# Exploring a minibinder interface with a DUF3833 protein

The target is a DUF3833 domain-containing protein from Alphaproteobacteria, possibly a single domain of it: MKVERYKKNKPHLDLEKFFSGNITAWGLFEDPFGFVRKRFSCIIKGSWDKKFNTLNIKEDFIYDDGIQETRNWKLIKVSDNRYEGLTDNVIGKAIGYTSGNTFNWKYTFELSLFGRKTRVNFDDWMYLQNNEVIINKAIMRKFGIKLGTVILFYKKN

The starting design is a 64-residue minibinder: MSNLTKEELLEEAKEKLKEVVDDPDDFEDAYNIMKYVIEEIPDRGIVERLMRKLLKYFREKKAQ

Here is the predicted structure of the unmutated complex.
């Protein structure tokens, strides 16, 4: 839908091609008022299982306060431009589409906010800059209100 | 409105949310969002606009 506006952009983003192997990422969370509340780095290892059209991604996060978190994504490539993703904190499936240099997916994610588990909506965008670099921007919303923005820079090793 | 303390603004938000939010979990989440907004934003105009936006969301949900 909106992702199709980028269909002529190059290079063409193929998630299994980019995310196969080792990736380093750096990111931040910005609250809705522009204040950076968290910074983090991430070591990413991904592998493509051609037999099952499945991309497995392990993300090892280190936050600026020293907290560590591991997240495992399983993405199934269901067509040339459509992926369906699962991870522990996603409610249902994350459904996404590639077009040109861009990938967009939307998902409901359960996280701890204000001392309680809360379901929020992410609208998550990835923009391939060259064959080694993605810039990623995800907007977090609840009740139609922007709660913050996550920005990541991905570099293939 | 312009003379309300942060405490008074939060109590107003709580009262207005009680009128439009039926789900207790949604109420607690909405209340915590307004608490964060009131505590972190000095601009009362922005706080008021966000409160109206949140209330509009629940009014539209309730009308369905």
């Amino acid at each position: 839908m909106k992702v199709e506006r980028y269909k002529k952009n190059k290079p063409h983003l193929d998630l299994e091609k980019f995310f196969s192997g080792n990736i380093t990422a750096w990111g931040l969370f910005e609250d809705p008022f522009g204040f950076v509340r968290k910074r983090f780095s991430c070591i990413i290892k991904g592998s493509w299982d051609k037999k099952f059209n499945t991309l497995n991604i392990k993300e090892d996060f280190i936050y600026d306060d020293g907290i560590q978190e591991t997240r495992n994504w399983k993405l199934i490539k269901v067509s040339d431009n459509r992926y369906e993703g699962l991870t522990d904190n996603v409610i249902g499936k994350a459904i996404g589409y590639t077009s040109g240099n861009t990938f967009n997916w939307k998902y409901t994610f359960e996280l701890s906010l204000f001392g309680r588990k809360t379901r929020v909506n992410f609208d998550d965008w990835m923009y391939l800059q060259n064959n080694e670099v993605i810039i990623n921007k995800a907007i977090m919303r609840k009740f139609g209100i922007k709660l913050g923005t996550v920005i990541l820079f991905y570099k293939k090793n | 409105m312009s003379n309300l303390t942060k405490e008074e603004l939060l109590e107003e938000a709580k009262e207005k949310l009680k009128e439009v939010v039926d789900d207790p979990d949604d109420f607690e989440d909405a209340y915590n969002i307004m608490k964060y907004v009131i505590e972190e934003i000095p601009d009362r105009g922005i706080v008021e606009r966000l409160m109206r936006k949140l209330l509009k969301y629940f009014r539209e949900k309730k009308a369905q």

The target site combines hydrophobic and charged groups. Its loops present F33, F114 and F143, along with D31 and P32, while its strands supply the nonpolar I145 and L147 and the positively charged R37, R116 and K142. The binder meets them mainly through helices 2 and 3, gathering side chains around target F143 and pairing acidic residues with the positive charges.

All structures and binding outcomes here are computed predictions, not assay measurements. Each variant is made from the best design so far and compared with it, and only substitutions that improve on it are carried forward.

## Y57Q

What happens when Y57Q puts glutamine in binder helix 3? Predicted binding is greatly reduced. The tyrosine rests against target F143, whereas glutamine hardly reaches it, suggesting that contact between the two rings matters.

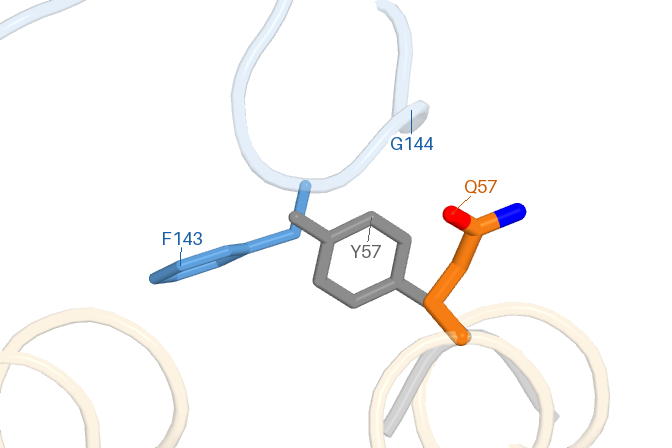
Y57Q is shown with target F143 and G144, with the old side chain in gray, the new one in orange and target residues in blue. These views use one predicted model apiece and draw its polar contacts as dashes; the text counts only contacts that most of the models share.

## D29M

How does D29M, in binder helix 2, fare? Predicted binding is essentially unchanged. The aspartate forms salt bridges with target R116 and K142 and a hydrogen bond to T118. Methionine gives these up but lies against target L113, F114, T118 and F143, so new nonpolar contact may compensate for the lost polar bonds.

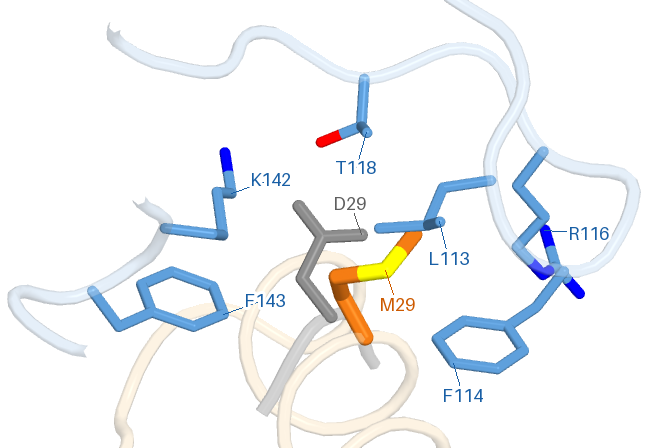
D29M is shown among target L113, F114, R116, T118, K142 and F143.

## D29Q

What does D29Q do at the same position? This variant is predicted to bind much more weakly. Glutamine also loses the salt bridges and hydrogen bond, and it keeps contact only with target F143. It apparently offers neither aspartate's charge pairing nor methionine's broad packing.

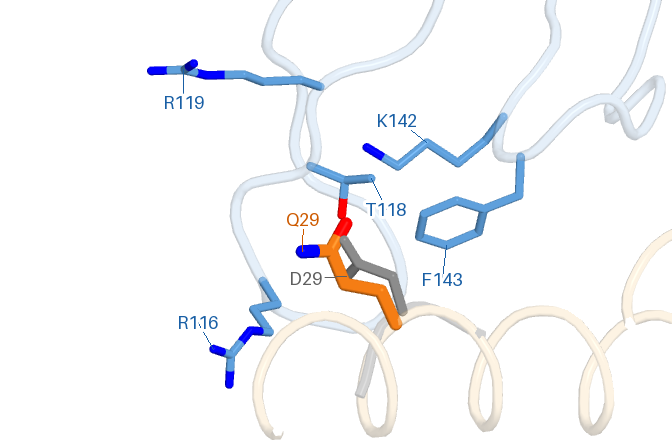
D29Q appears beside target R116, T118, K142 and F143.

## N32S

Does N32S, in binder helix 2, make a difference? The modelled interface is about as good as before. Serine largely loses asparagine's contact with target F114, but binder I33 now meets that ring, which may offset the loss.

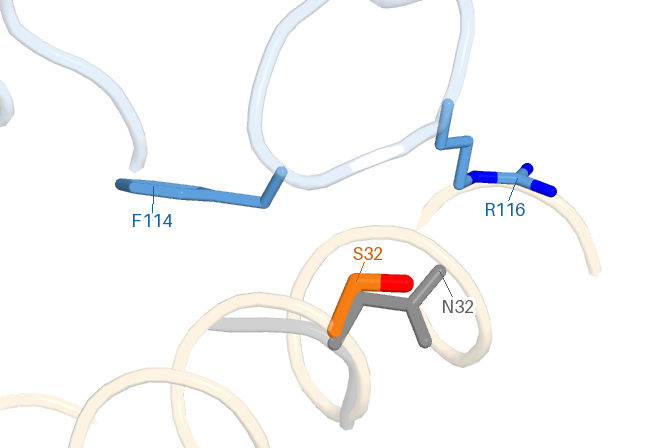
N32S is shown near target F114 and R116.

## L54F

What follows when L54F adds a ring to binder helix 3? Predicted binding stays about the same. Phenylalanine touches target F143 and I145 just as leucine does, so the extra bulk finds no new partner. The starting design remains the best so far.

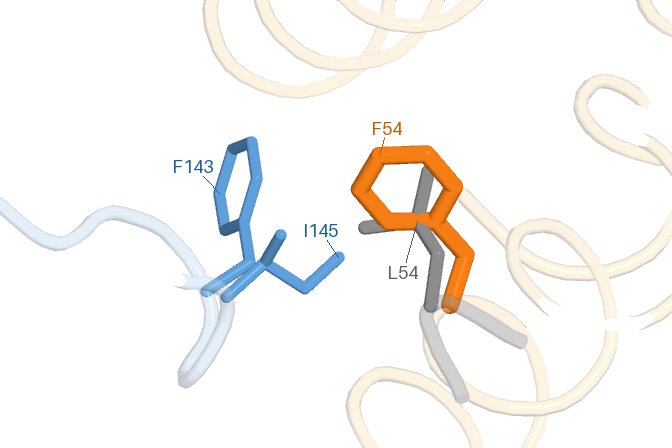
L54F is shown with target F143 and I145.

## V37Y

How does the design respond to V37Y in binder helix 2? Predicted binding is improved, and the substitution is carried forward. Valine makes no consistent contact with the target. The longer tyrosine reaches target P32 and F33 and hydrogen-bonds to the backbone of K146. Its ring and hydroxyl probably suit a spot where nonpolar side chains lie near an available backbone group.

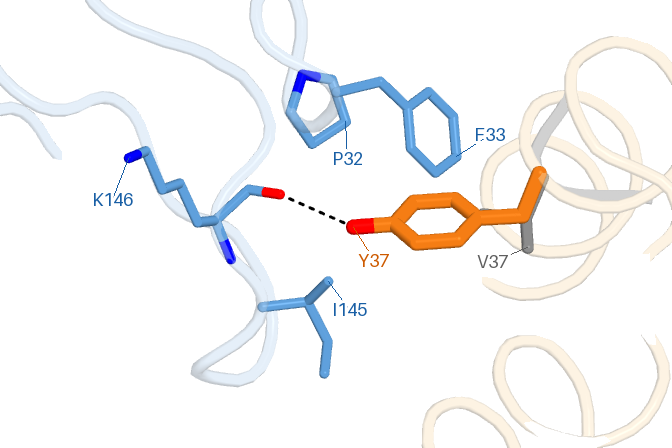
V37Y appears among target P32, F33, I145 and K146.

## E28K and Y57Q

What if E28K in binder helix 2 accompanies Y57Q? The modelled interface deteriorates sharply. Lysine still touches target R116 but brings a like charge close to it, and glutamine again loses most contact with target F143. Y57Q is costly alone in the starting design, so any added penalty from the lysine is uncertain.

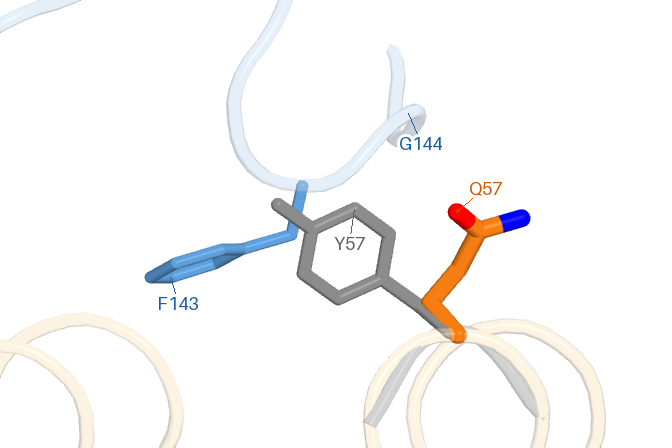
Y57Q is shown beside target F143 and G144.

## D26I

What is the effect of D26I, which makes a position in binder helix 2 hydrophobic? Predicted binding is greatly reduced. Both side chains touch target F143. Farther along the helix, binder Y36 loses contact with target P32 and F33, and binder Y37 trades target P32 for I145. These changes may contribute, but the local contact does not explain the drop.

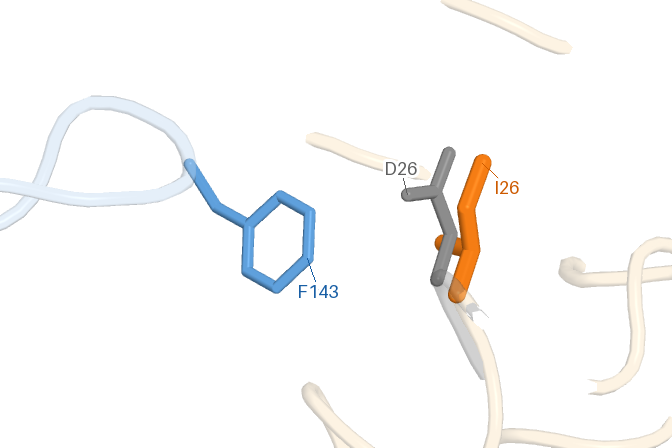
D26I is shown next to target F143.

## A30V and L54F

How do A30V and L54F, larger residues in binder helices 2 and 3, behave together? The variant is predicted to bind more weakly. Both positions keep their partners and the phenylalanine adds target L147, but the binder shifts, and its D29 loses the hydrogen bond to target T118 and contact with F143. Since L54F alone is neutral in the starting design, crowding from valine or from the pair is plausible.

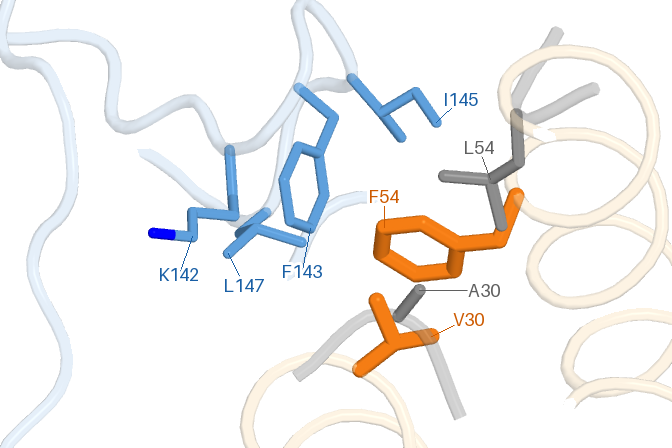
A30V and L54F appear with target K142, F143, I145 and L147.

## I41K and L50R

What comes of adding positive charges with I41K, in the binder loop after helix 2, and L50R, in helix 3? Predicted binding is roughly unchanged. Lysine preserves the contact with target F33, and arginine the one with I145. Their long carbon segments can probably stand in for the original hydrophobic side chains.

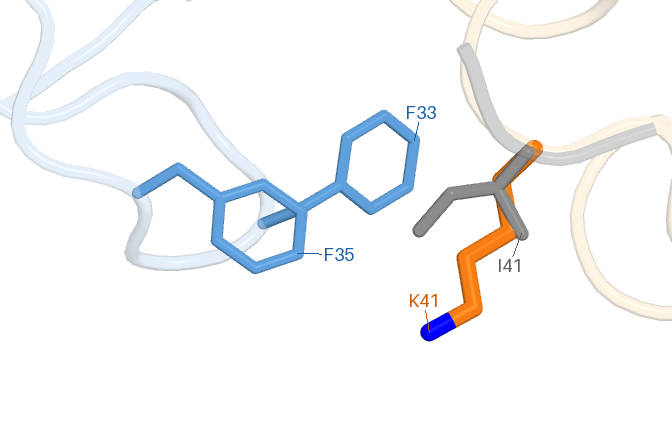
I41K is shown near target F33 and F35.

## Y36A

What happens when Y36A removes a ring from binder helix 2? The variant is predicted to bind about as well as before. Tyrosine's hydrogen bonds to target D31 and R37 disappear, and of its packing partners only F114 remains. Binder I33 and Y37 gain contact with target I145, possibly compensating. A residue with many contacts can still be dispensable.

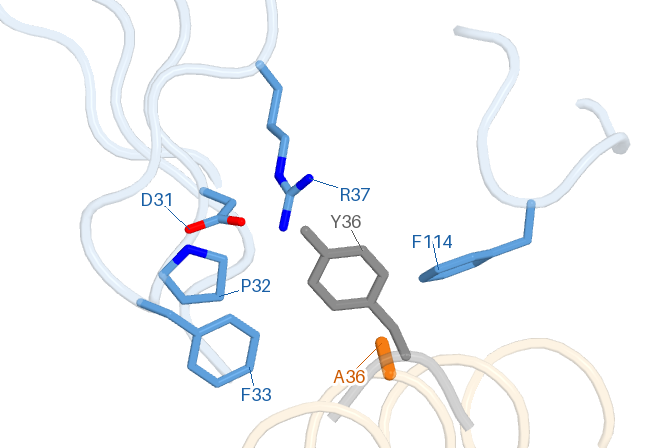
Y36A is shown among target D31, P32, F33, R37 and F114.

## D29R

How does the charge reversal D29R play out in binder helix 2? Predicted binding is sharply reduced. Arginine forms a hydrogen bond to the backbone of target K117, but it loses aspartate's salt bridges and sits close to target R116. Repulsion likely compounds the lost attraction.

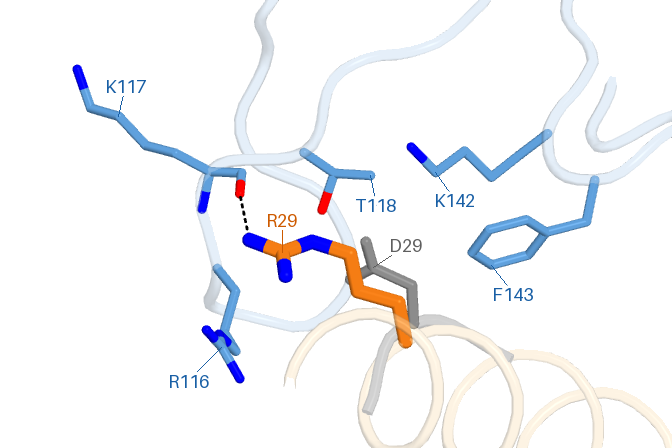
D29R appears with target R116, K117, T118, K142 and F143.

## D26S

What about D26S, which places a small polar residue in binder helix 2? The modelled interface deteriorates. Serine still touches target F143, so the contacts offer no explanation. With isoleucine also unfavorable here, aspartate may contribute through its charge or by stabilizing the helix.

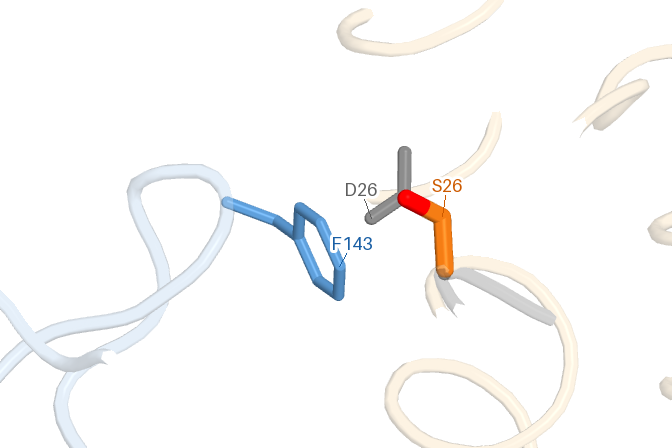
D26S is shown beside target F143.

## L50A

What does shortening a side chain in binder helix 3 with L50A do? This variant is predicted to bind more tightly, and L50A joins V37Y in the best design so far. Leucine lies against target I145, which alanine only grazes. Meanwhile binder I33 and Y37 gain contact with I145, and binder I41 reaches target P32, although binder Y36 and Y37 both lose target F33. The smaller residue may let its neighbors settle more favorably.

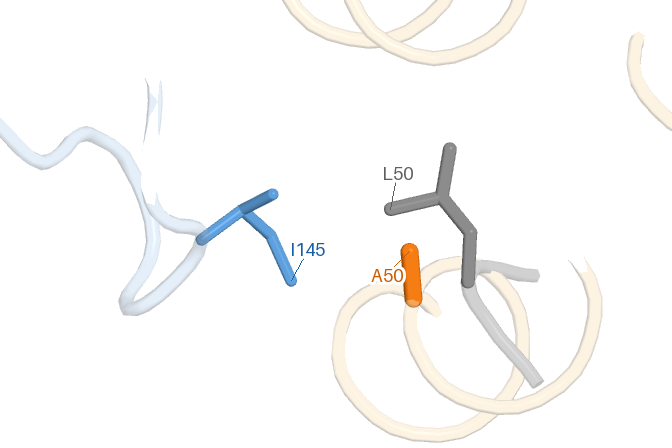
L50A is shown with target I145.

## D29E and Y36K

How do D29E and Y36K act together in binder helix 2? Predicted binding is greatly reduced. Glutamate keeps the bonds to target T118 and K142 but loses the salt bridge with R116. Lysine gives up tyrosine's hydrogen bonds to target D31 and R37 and scarcely meets F33. Either substitution could be responsible, since tolerance of alanine at binder position 36 need not extend to a positive charge.

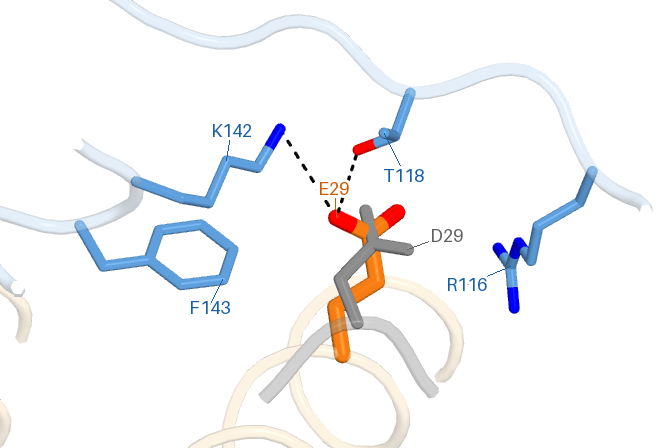
D29E appears beside target R116, T118, K142 and F143.

## E12L and I41A

What results from pairing E12L in binder helix 1 with I41A in the loop after helix 2? The modelled interface improves, and both substitutions are kept. Binder position 12 has no regular target contact before or after. Alanine at 41 releases target P32 but retains F33, which binder Y36, Y37 and E40 now also touch. Closer packing around that ring may help, as may an effect of leucine on the binder's fold, but the two cannot be separated.

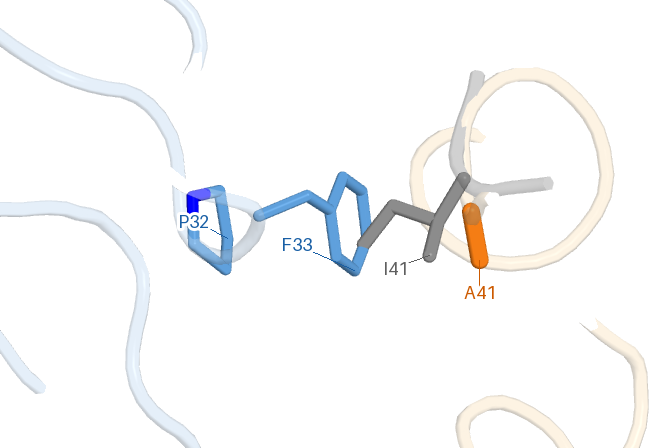
I41A is shown near target P32 and F33.

## D25Y

Does D25Y, in binder helix 2, alter the picture? Predicted binding is effectively unchanged. The salt bridge with target R116 is lost, and tyrosine only brushes that residue. This bridge seems expendable, perhaps because binder D29 also pairs with R116.

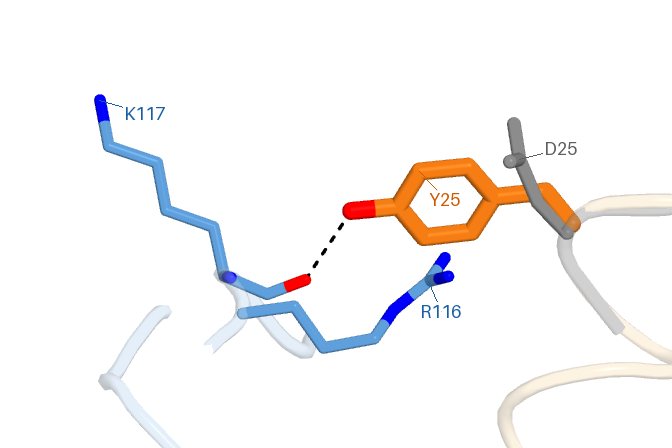
D25Y is shown with target R116 and K117.

## A30Y and Y37V

What if A30Y and Y37V move a tyrosine along binder helix 2? The variant is predicted to bind far more weakly. The new tyrosine adds target I145 to alanine's contact with F143, while binder L54 loses F143. Valine keeps target F33 but loses P32, I145 and the backbone bond to K146. Undoing V37Y probably hurts, and crowding at binder position 30 may add to the cost.

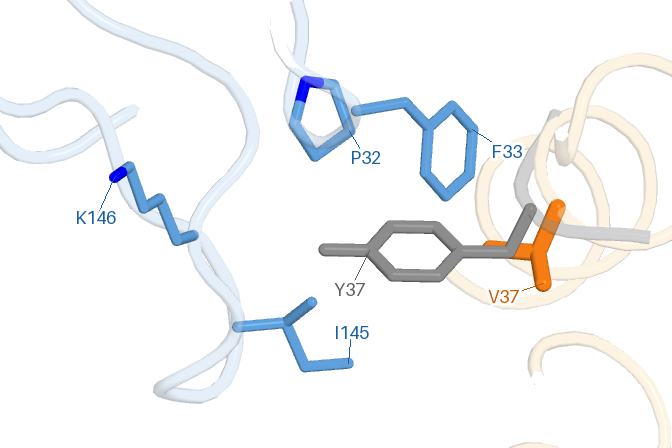
Y37V appears among target P32, F33, I145 and K146.

## N32K and A50L

How does N32K in binder helix 2 combine with A50L in helix 3? Predicted binding is reduced. Lysine keeps the contact with target F114 and adds a hydrogen bond to its backbone. Leucine regains target I145, while binder I33 loses both I145 and K142. This fits the earlier preference for alanine at position 50, though the lysine's share is unknown.

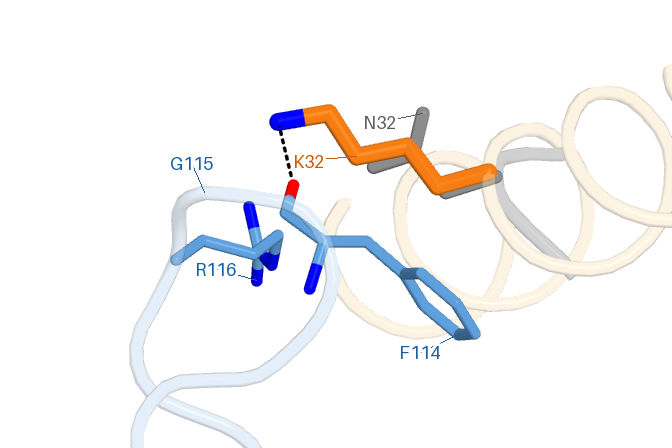
N32K is shown beside target F114, G115 and R116.

## What this target wants from a binder

The best design overall carries E12L, V37Y, I41A and L50A, and is predicted to bind far more tightly than the start, with a confidently modelled interface: MSNLTKEELLELAKEKLKEVVDDPDDFEDAYNIMKYYIEEAPDRGIVERAMRKLLKYFREKKAQ

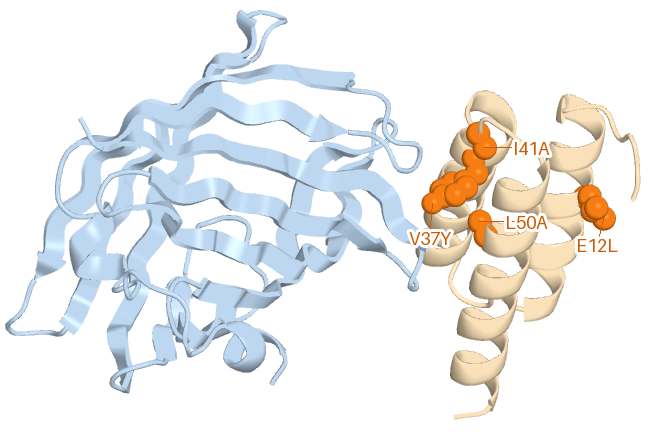
The whole complex shows the target in pale blue and the binder in pale orange, with side chains that differ from the start as orange spheres.

The predictions favor a binder that surrounds target F143, with an aromatic residue at binder position 57 and nonpolar support from A30, I33, L54 and F58. They also favor tyrosine at binder position 37, linking target P32 and F33 with I145 and the K146 backbone. Alanine is preferred to leucine at binder position 50, and alanine at 41 does well when paired with leucine at 12.

Near target R116 and K142, the models favor aspartate at binder position 29, with methionine a comparable alternative in the starting design. Aspartate is also preferred at binder position 26, for less clear reasons, while positions 25, 32 and 36 each tolerate a substitution that sheds contacts. In the binder, the predictions argue against glutamine or arginine at 29, isoleucine or serine at 26 and glutamine at 57, and they suggest caution with added bulk at 30, which appears only in paired substitutions.